The surface this binder covered was mostly one side of a long helix in small ribosomal subunit protein bS20 from Pseudarthrobacter chlorophenolicus. Along that helix, arginines, lysines and glutamates alternated with small nonpolar patches.

Target sequence: MANIKSQKKRILTNEKARLRNNAVKSELRTAIRAVNTAVESADKDAAATALVSASRKLDKAVSKGVLHKNNAANRKSAISKKVNAL

Starting minibinder, 91 residues: SDEEDRIQKQIFKNAQNIITNAHARGEREVDDVQADVIRRFRESGDSSGKATAKATRIGDRAVDKAQARIEKIAEKAIDNLDKQLEKLYAQ

Predicted starting complex, target first:
């Protein structure tokens, strides 16, 4: 007989983790899109504002364990470069 | 028994598939809303802070709705799994 309690706990734990990770990733996607949209419009003030917000969310994702520190640093560098080129 | 073990494995696989499919659907629905919001944002020509905040809010609300629906589907899938296991081992 398989360990039913353990298998149910694994499903529930994996589900909780996936929901948390997906919510954080979706929030990041929206924030990064806002940077890209402001850059496409050549709106320096909107781009700077969006960059601060996206950078804070990237740091928060690292703090929550959703994103590796190096990945967050790479993404921050990429969007900063785009904004600075305006 | 081997038959009971096989049926139990299928019951768990079905619940996992339902939950996985709910996530895939939710991700596609959120992506569709976010793409539509960004397209409308570009077409408006308005890049103001208010327009940007509105677009972000609409996208964030779509995420919240999808997450809530996925949670309900997952709860129902586990409840159904429990009923199926009770039925399997009551005989």
């Amino acid at each position: 007989m398989a360990n039913i309690k353990s298998q149910k706990k694994r499903i529930l734990t994996n589900e909780k983790a996936r929901l948390r990770n997906n919510a954080v990733k979706s929030e990041l996607r929206t924030a990064i899109r806002a940077v890209n949209t402001a850059v496409e419009s050549a709106d320096k003030d909107a781009a700077a504002t969006a960059l601060v917000s996206a950078s804070r969310k990237l740091d928060k994702a690292v703090s929550k364990g959703v994103l590796h520190k190096n990945n967050a640093a790479n993404r921050k560098s990429a969007i900063s470069k785009k904004v600075n080129a305006l | 028994s081997d038959e009971e073990d096989r049926i139990q494995k299928q019951i768990f696989k079905n619940a996992q598939n339902i939950i996985t499919n709910a996530h895939a659907r939710g991700e596609r629905e959120v992506d569709d809303v976010q793409a539509d919001v960004i397209r409308r944002f570009r077409e408006s020509g308005d890049s103001s802070g208010k327009a940007t905040a509105k677009a972000t809010r609409i996208g964030d609300r779509a995420v919240d709705k999808a997450q809530a629906r996925i949670e309900k589907i997952a709860e129902k899938a586990i409840d159904n799994l429990d009923k199926q296991l009770e039925k399997l081992y009551a005989q």

Two binder helices lay along the target. On the first, Phe12 rested against target Ile4 and Ile11, while Asp31 and Arg42 paired with target Arg29 and Glu40. The second supplied mostly nonpolar contacts. Every structure and effect on binding here was computed, so treat them as informed guesses rather than measurements.

In trial 1, the starting binder bearing V63F, E71Q and L81M was predicted to bind less strongly. The original residues, all on the second helix, had touched target Ala23 and Ser26, Leu19, and Lys8, respectively. The variant could not be placed reliably. Phenylalanine may have been too bulky for the valine's spot, but this trial could not separate the three mutations.

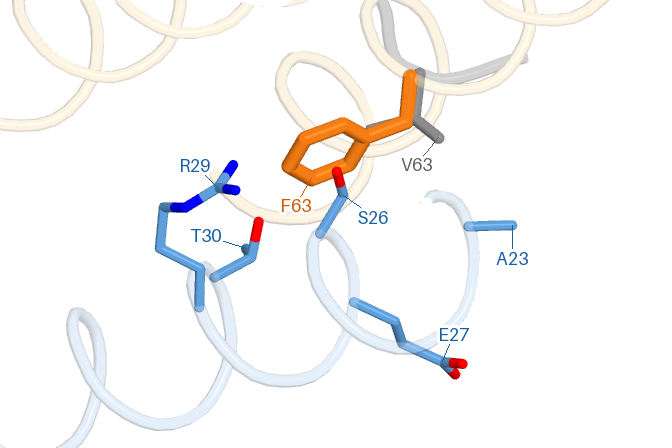
V63F overlaid on the earlier pose near target Ala23 and Ser26, with the old side chain gray, the new one orange and target residues blue. Only one of the repeated predictions is pictured each time, with dashes for its possible hydrogen bonds; some don't hold up in repeat predictions, and the text doesn't count them.

The F41A, E71I variant in trial 2 was modelled as binding about as tightly as the start, and was not kept. Binder Phe41 had leaned on target Thr37, and binder Glu71 on target Leu19. With no dependable structure, it was unclear whether removing the ring and the charge mattered little or had offsetting effects.

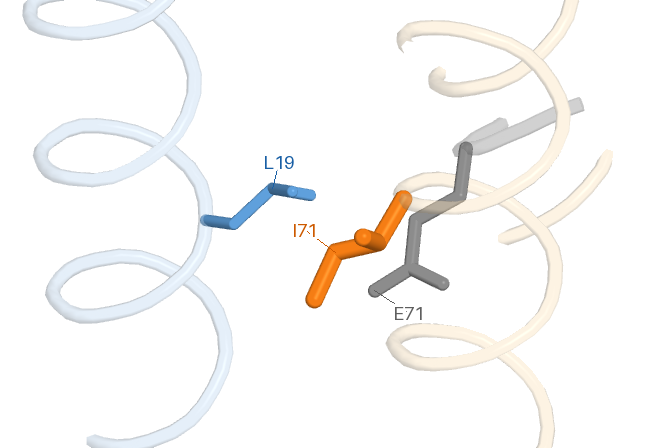
E71I beside target Leu19.

Applied to the start in trial 3, T56I strongly favored predicted binding, giving a new best design so far. On the second helix, threonine had sat against target Thr30, whereas isoleucine reached target Ala34 and Ala50. Binder Ile38 also gained contact with target Ala34 and Thr37, and binder Arg42 with that same Thr37. Alanine side chains offer a hydroxyl no partner, so a larger, fully nonpolar residue probably suited this patch.

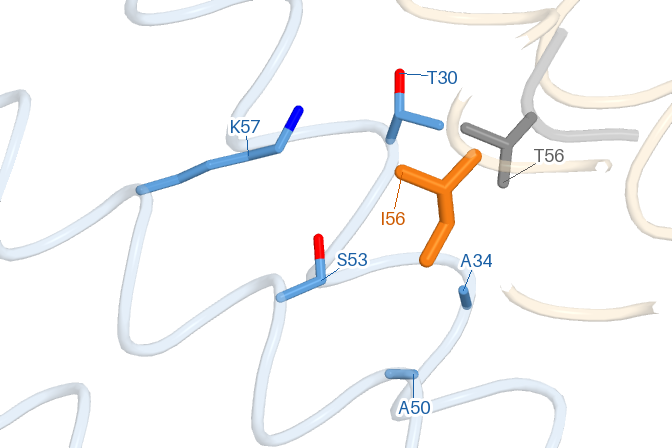
T56I among target Thr30, Ala34 and Ala50.

With H23P, G59I and L81A added in trial 4, the binder was expected to bind far less strongly. Its His23, on the first helix, had hydrogen-bonded to target Glu15 and Asn22, its Gly59 had grazed target Thr30, and its Leu81 had met target Lys8. No trustworthy complex emerged. A helix-breaking proline, added bulk at the glycine and lost leucine packing were all plausible causes.

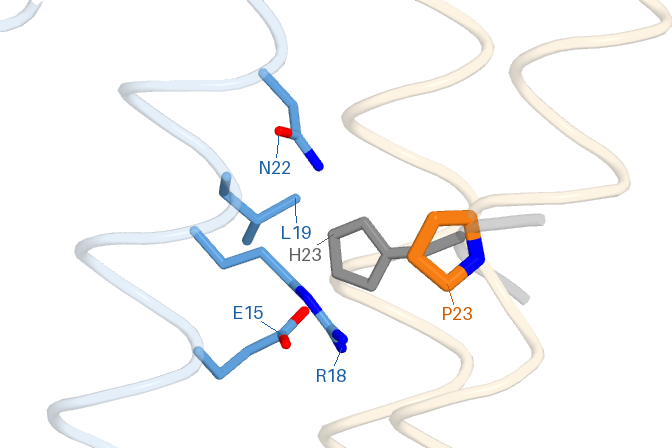
H23P overlaid on the earlier pose near target Glu15, Arg18, Leu19 and Asn22.

Trial 5's variant, Q34S, E71S and L81Q, was computed to bind much less tightly than the best design so far. Binder Gln34, on the first helix, had hydrogen-bonded to target Thr30 and the backbone of target Ser26. Serine may have been too short for that, and the other mutations may have weakened packing against target Leu19 and Lys8, but the new arrangement was uncertain.

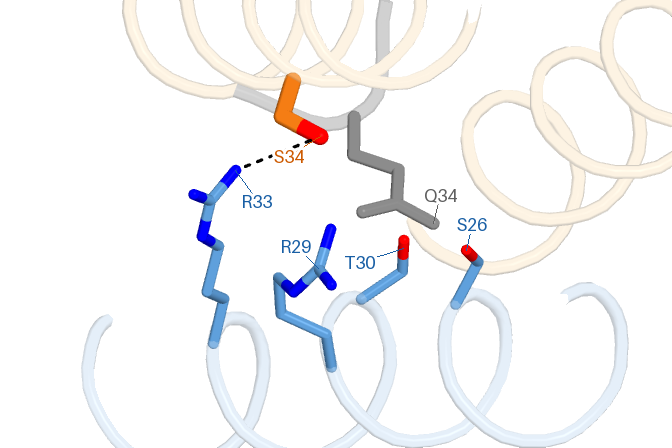
Q34S near target Ser26, Arg29, Thr30 and Arg33.

On its own in trial 6, Q34E disfavored binding in the prediction. Glutamate traded the glutamine's hydrogen bonds for salt bridges with target Arg29 and Arg33, while binder Ile38 lost its hold on target Ala34 and Thr37. In this setting, matching charges apparently did not repay what was lost.

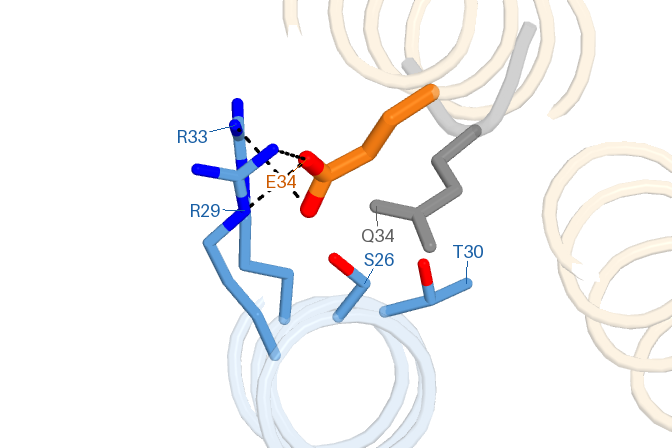
Q34E with target Ser26, Arg29, Thr30 and Arg33.

Bearing S47G and I70V in trial 7, the binder had roughly unchanged predicted strength, and neither mutation was carried forward. Its loop residue Gly47 made a backbone hydrogen bond with target Ala46, and its smaller Val70 still reached target Leu19. Losses elsewhere, including the bond from binder His23 to target Glu15, may have cancelled any gain.

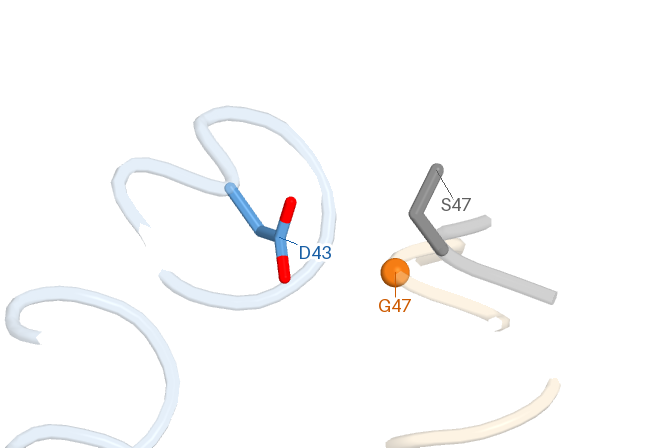
S47G beside target Asp43.

In trial 8, the H23L, V63H variant was predicted to bind far less tightly than the best design so far. Leucine could not supply binder His23's hydrogen bonds, and histidine put a polar ring where binder Val63 had fitted against target Ala23, Ser26 and Glu27. Either could have hurt, and there was no reliable structure to consult.

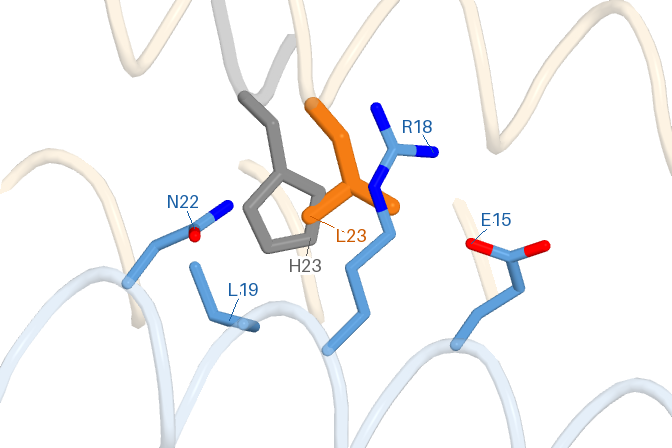
H23L near target Glu15, Arg18, Leu19 and Asn22.

Applied alone in trial 9, V63F heavily disfavored modelled binding. The complex was no longer well defined. Since the valine had sat directly against the target helix around Ala23, the likeliest reading was that an aromatic ring had no room there.

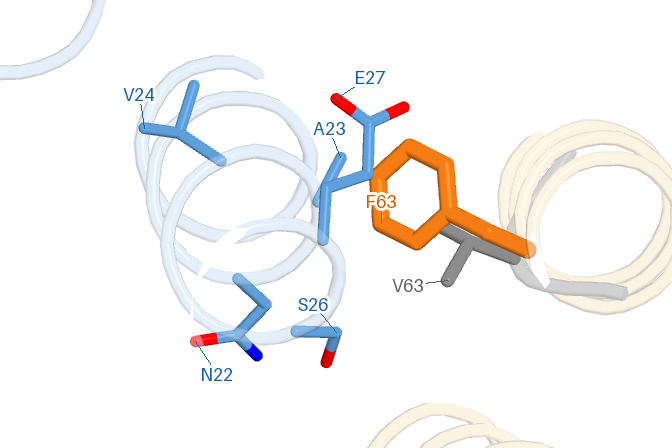
V63F overlaid on the earlier pose near target Ala23, Ser26 and Glu27.

Carrying H23Y and Q34W in trial 10, the binder was expected to bind much more weakly. Both mutations put larger aromatics at first-helix hydrogen-bonding sites, facing target Glu15 and Asn22 in one case and target Ser26 and Thr30 in the other. Crowding or lost bonds seemed likely, although the variant's position could not be established.

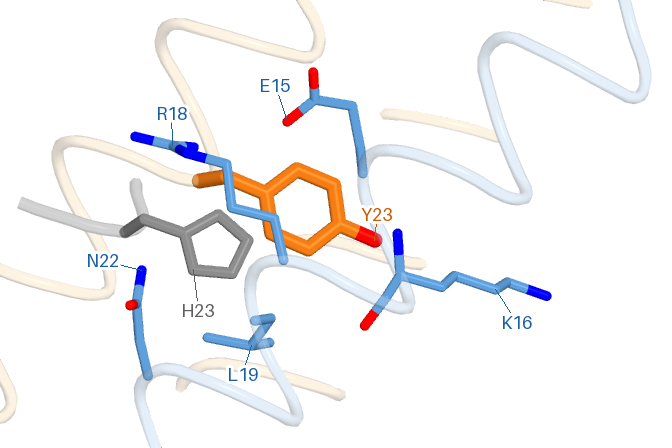
H23Y among target Glu15, Arg18, Leu19 and Asn22.

The I19R, D60M, I78M variant of trial 11 fell far below the best design so far in computed affinity. Binder Ile19 and Ile78 had only brushed the target around Ile11, while binder Asp60 had paired with target Lys57 despite lying near target Glu27. No convincing placement resulted. Losing that salt bridge, or bringing a positive charge toward target Arg18, might have been responsible.

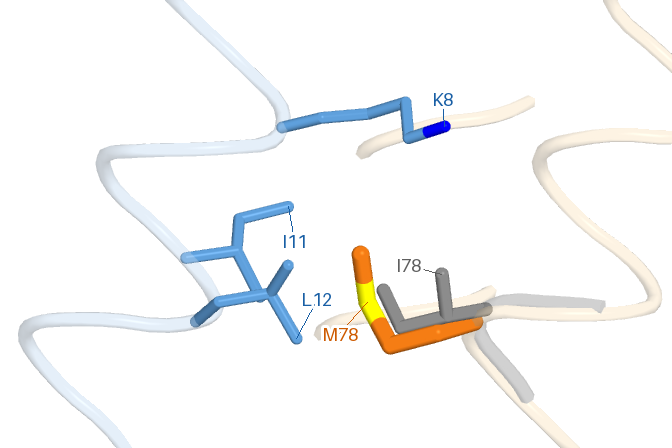
I78M overlaid on the earlier pose near target Lys8, Ile11 and Leu12.

Together in trial 12, H23D and E71R favored predicted binding, and they joined T56I in the best design so far. Binder Asp23 gave up the histidine's hydrogen bonds for a salt bridge with target Arg18, though it sat close to the like charge of target Glu15. Binder Arg71 only skimmed target Leu19. The binder's Ile19 and Ile78 gained packing on target Glu15 and Leu12, while its Val63 and Ala74 lost some. Engaging target Arg18 may have helped, but neither mutation was tested alone.

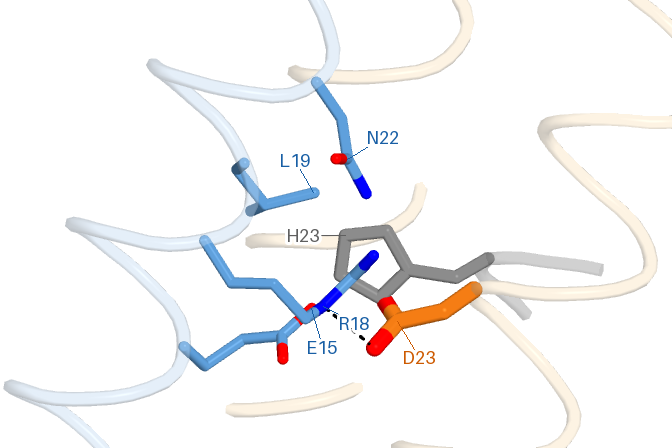
H23D with target Glu15, Arg18, Leu19 and Asn22.

Given V63F in trial 13, this updated binder was modelled as binding far less strongly. Its Val63 had still touched target Ala23 and Glu27, and the replacement again left no credible complex. The apparent size limit had survived the changes elsewhere.

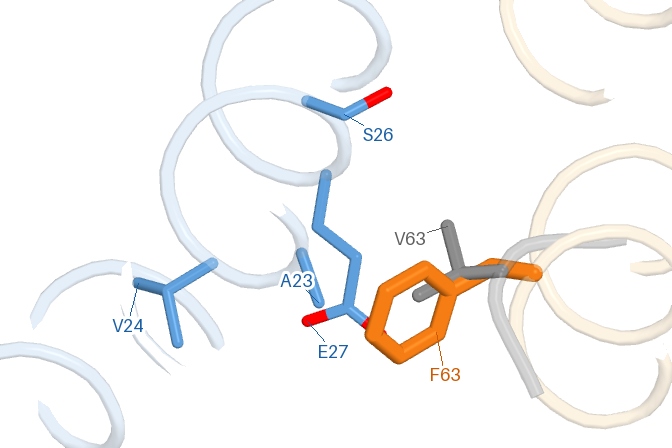
V63F near target Ala23, Val24, Ser26 and Glu27.

In trial 14, the T20D, D23H, Q34E variant was predicted to bind more tightly than the best design so far, and replaced it. Binder Thr20 had made no lasting contact, but aspartate there took over the salt bridge to target Arg18. The restored binder His23 hydrogen-bonded to target Glu15, Arg18 and Asn22, and binder Glu34 paired with target Arg33. The binder also moved, bringing its Val30 onto target Arg29 and its Ile38 onto target Asn36 and Glu40.

Relocating the acid plausibly let the binder have both the charge pair and the histidine's bonds. Q34E had been unfavorable alone, so it either behaved differently here or was outweighed by its companions.

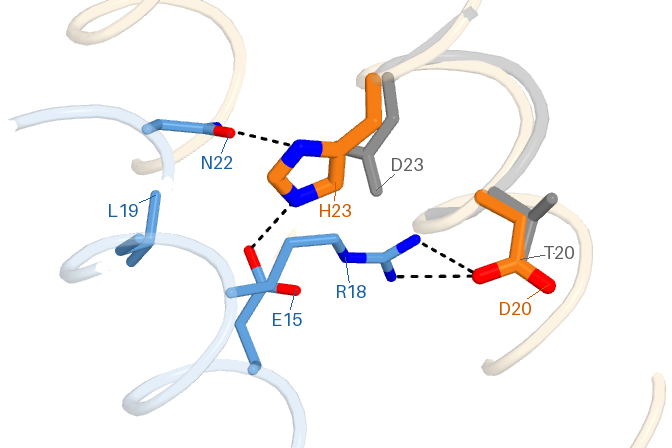
D23H and T20D near target Glu15, Arg18 and Asn22, with the old binder overlaid on the new pose.

Applied to that design in trial 15, G59I and Q67L sharply disfavored computed binding. On the second helix, Ile59 reached target Thr30, and Leu67 met target Ala23 in place of the glutamine's hydrogen bond to target Asn22. Binder His23 also lost its bond to target Arg18. The new packing seemed a poor exchange for these polar contacts.

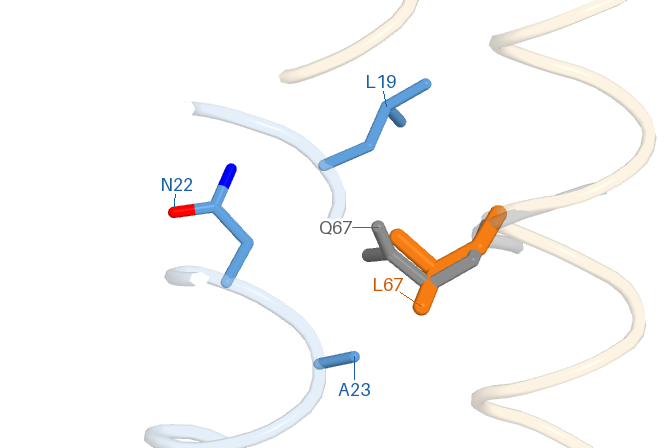
Q67L near target Leu19, Asn22 and Ala23, with the old binder overlaid on the new pose.

With just D60Q in trial 16, the binder was expected to bind far more weakly. In the best design so far, binder Asp60 had hydrogen-bonded to target Thr30 and formed a salt bridge with target Arg33. Glutamine instead lay against target Glu27, and the binder settled differently. The negative charge had probably helped hold the second helix in position.

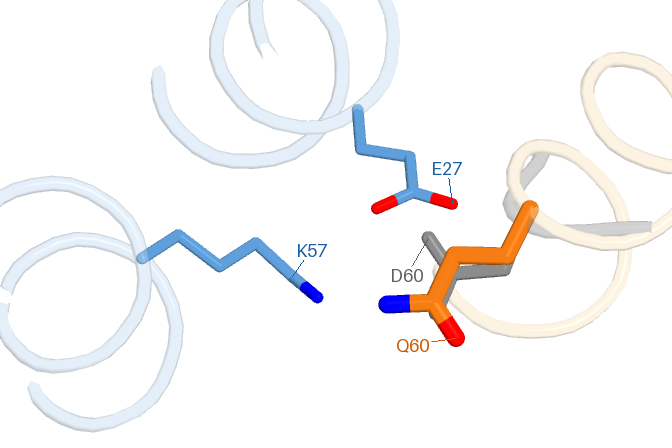
D60Q near target Glu27 and Lys57, with the old binder overlaid on the new pose.

Trial 17's E34R, D60I variant had much lower predicted affinity than the best design so far. It removed both acids that had paired with target Arg33 and put a positive charge in place of one. Lost attraction and added repulsion were reasonable suspects, though the geometry remained unresolved.

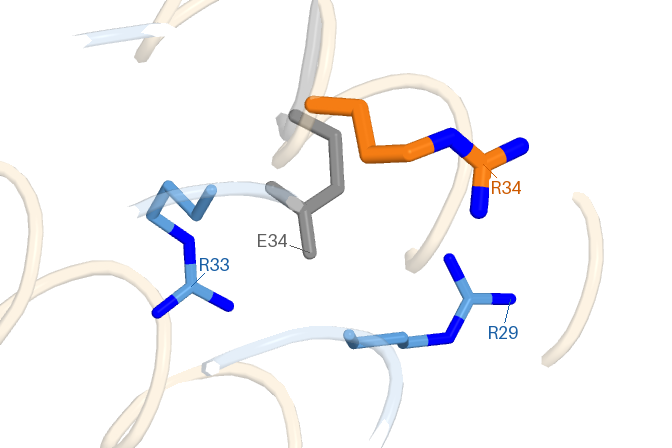
E34R overlaid on the earlier pose near target Arg29 and Arg33.

Combined in trial 18, I19L, I38S and D82E greatly disfavored modelled binding. Binder Leu19 nestled against target Ile11 and Glu15, and binder Glu82 kept the salt bridge to target Lys8, but binder Ser38 lost the contacts with target Asn36 and Glu40. The binder slid, and its Phe12 left target Ile4. Shrinking residue 38 was the most visible local loss, though its effect was not isolated.

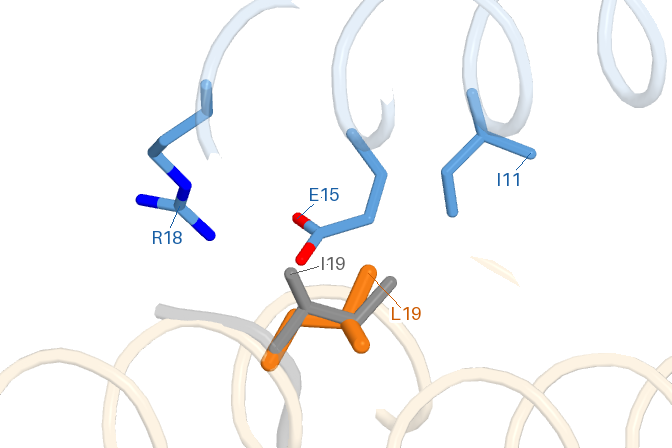
I19L near target Ile11, Glu15 and Arg18, with the old binder overlaid on the new pose.

The best design overall came from trial 14 and differed from the start by T20D, Q34E, T56I and E71R. It was predicted to bind far better than the start, with a confidently modelled interface.

Final sequence: SDEEDRIQKQIFKNAQNIIDNAHARGEREVDDVEADVIRRFRESGDSSGKATAKAIRIGDRAVDKAQARIRKIAEKAIDNLDKQLEKLYAQ

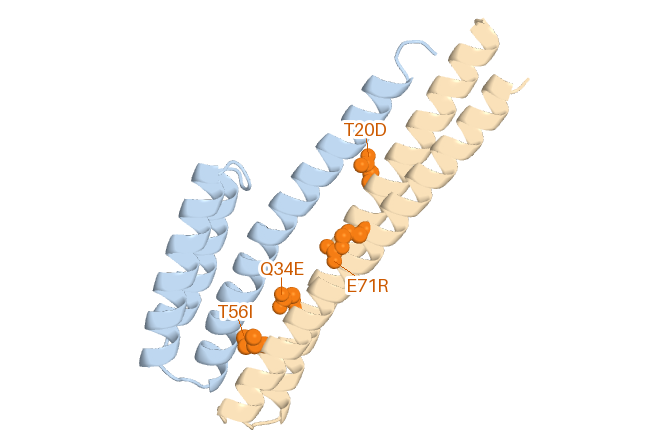
The whole final complex, with the target pale blue, the binder pale orange and side chains that differ from the start as orange spheres.

For this target, the predictions favored binder acids facing the basic residues along the helix: Asp82, Asp20 and Asp31 opposite target Lys8, Arg18 and Arg29, and Asp60 and Glu34 opposite target Arg33. Of these, Asp60 had the clearest support, while Glu34 was favored only in combination. The preferred binder also kept hydrogen-bonding His23 and Gln67 around target Asn22, and Arg42 opposite target Glu40.

Between the polar sites, the predictions favored nonpolar binder residues of fitting size, above all isoleucine at 56 and a compact valine at 63, with Phe12 and Ile38 retained. They argued against a bulky ring at 63 or losing the charge at 60 and, on the weaker evidence of combined mutations, against proline at 23, arginine at 34, serine at 38 and extra bulk at 59.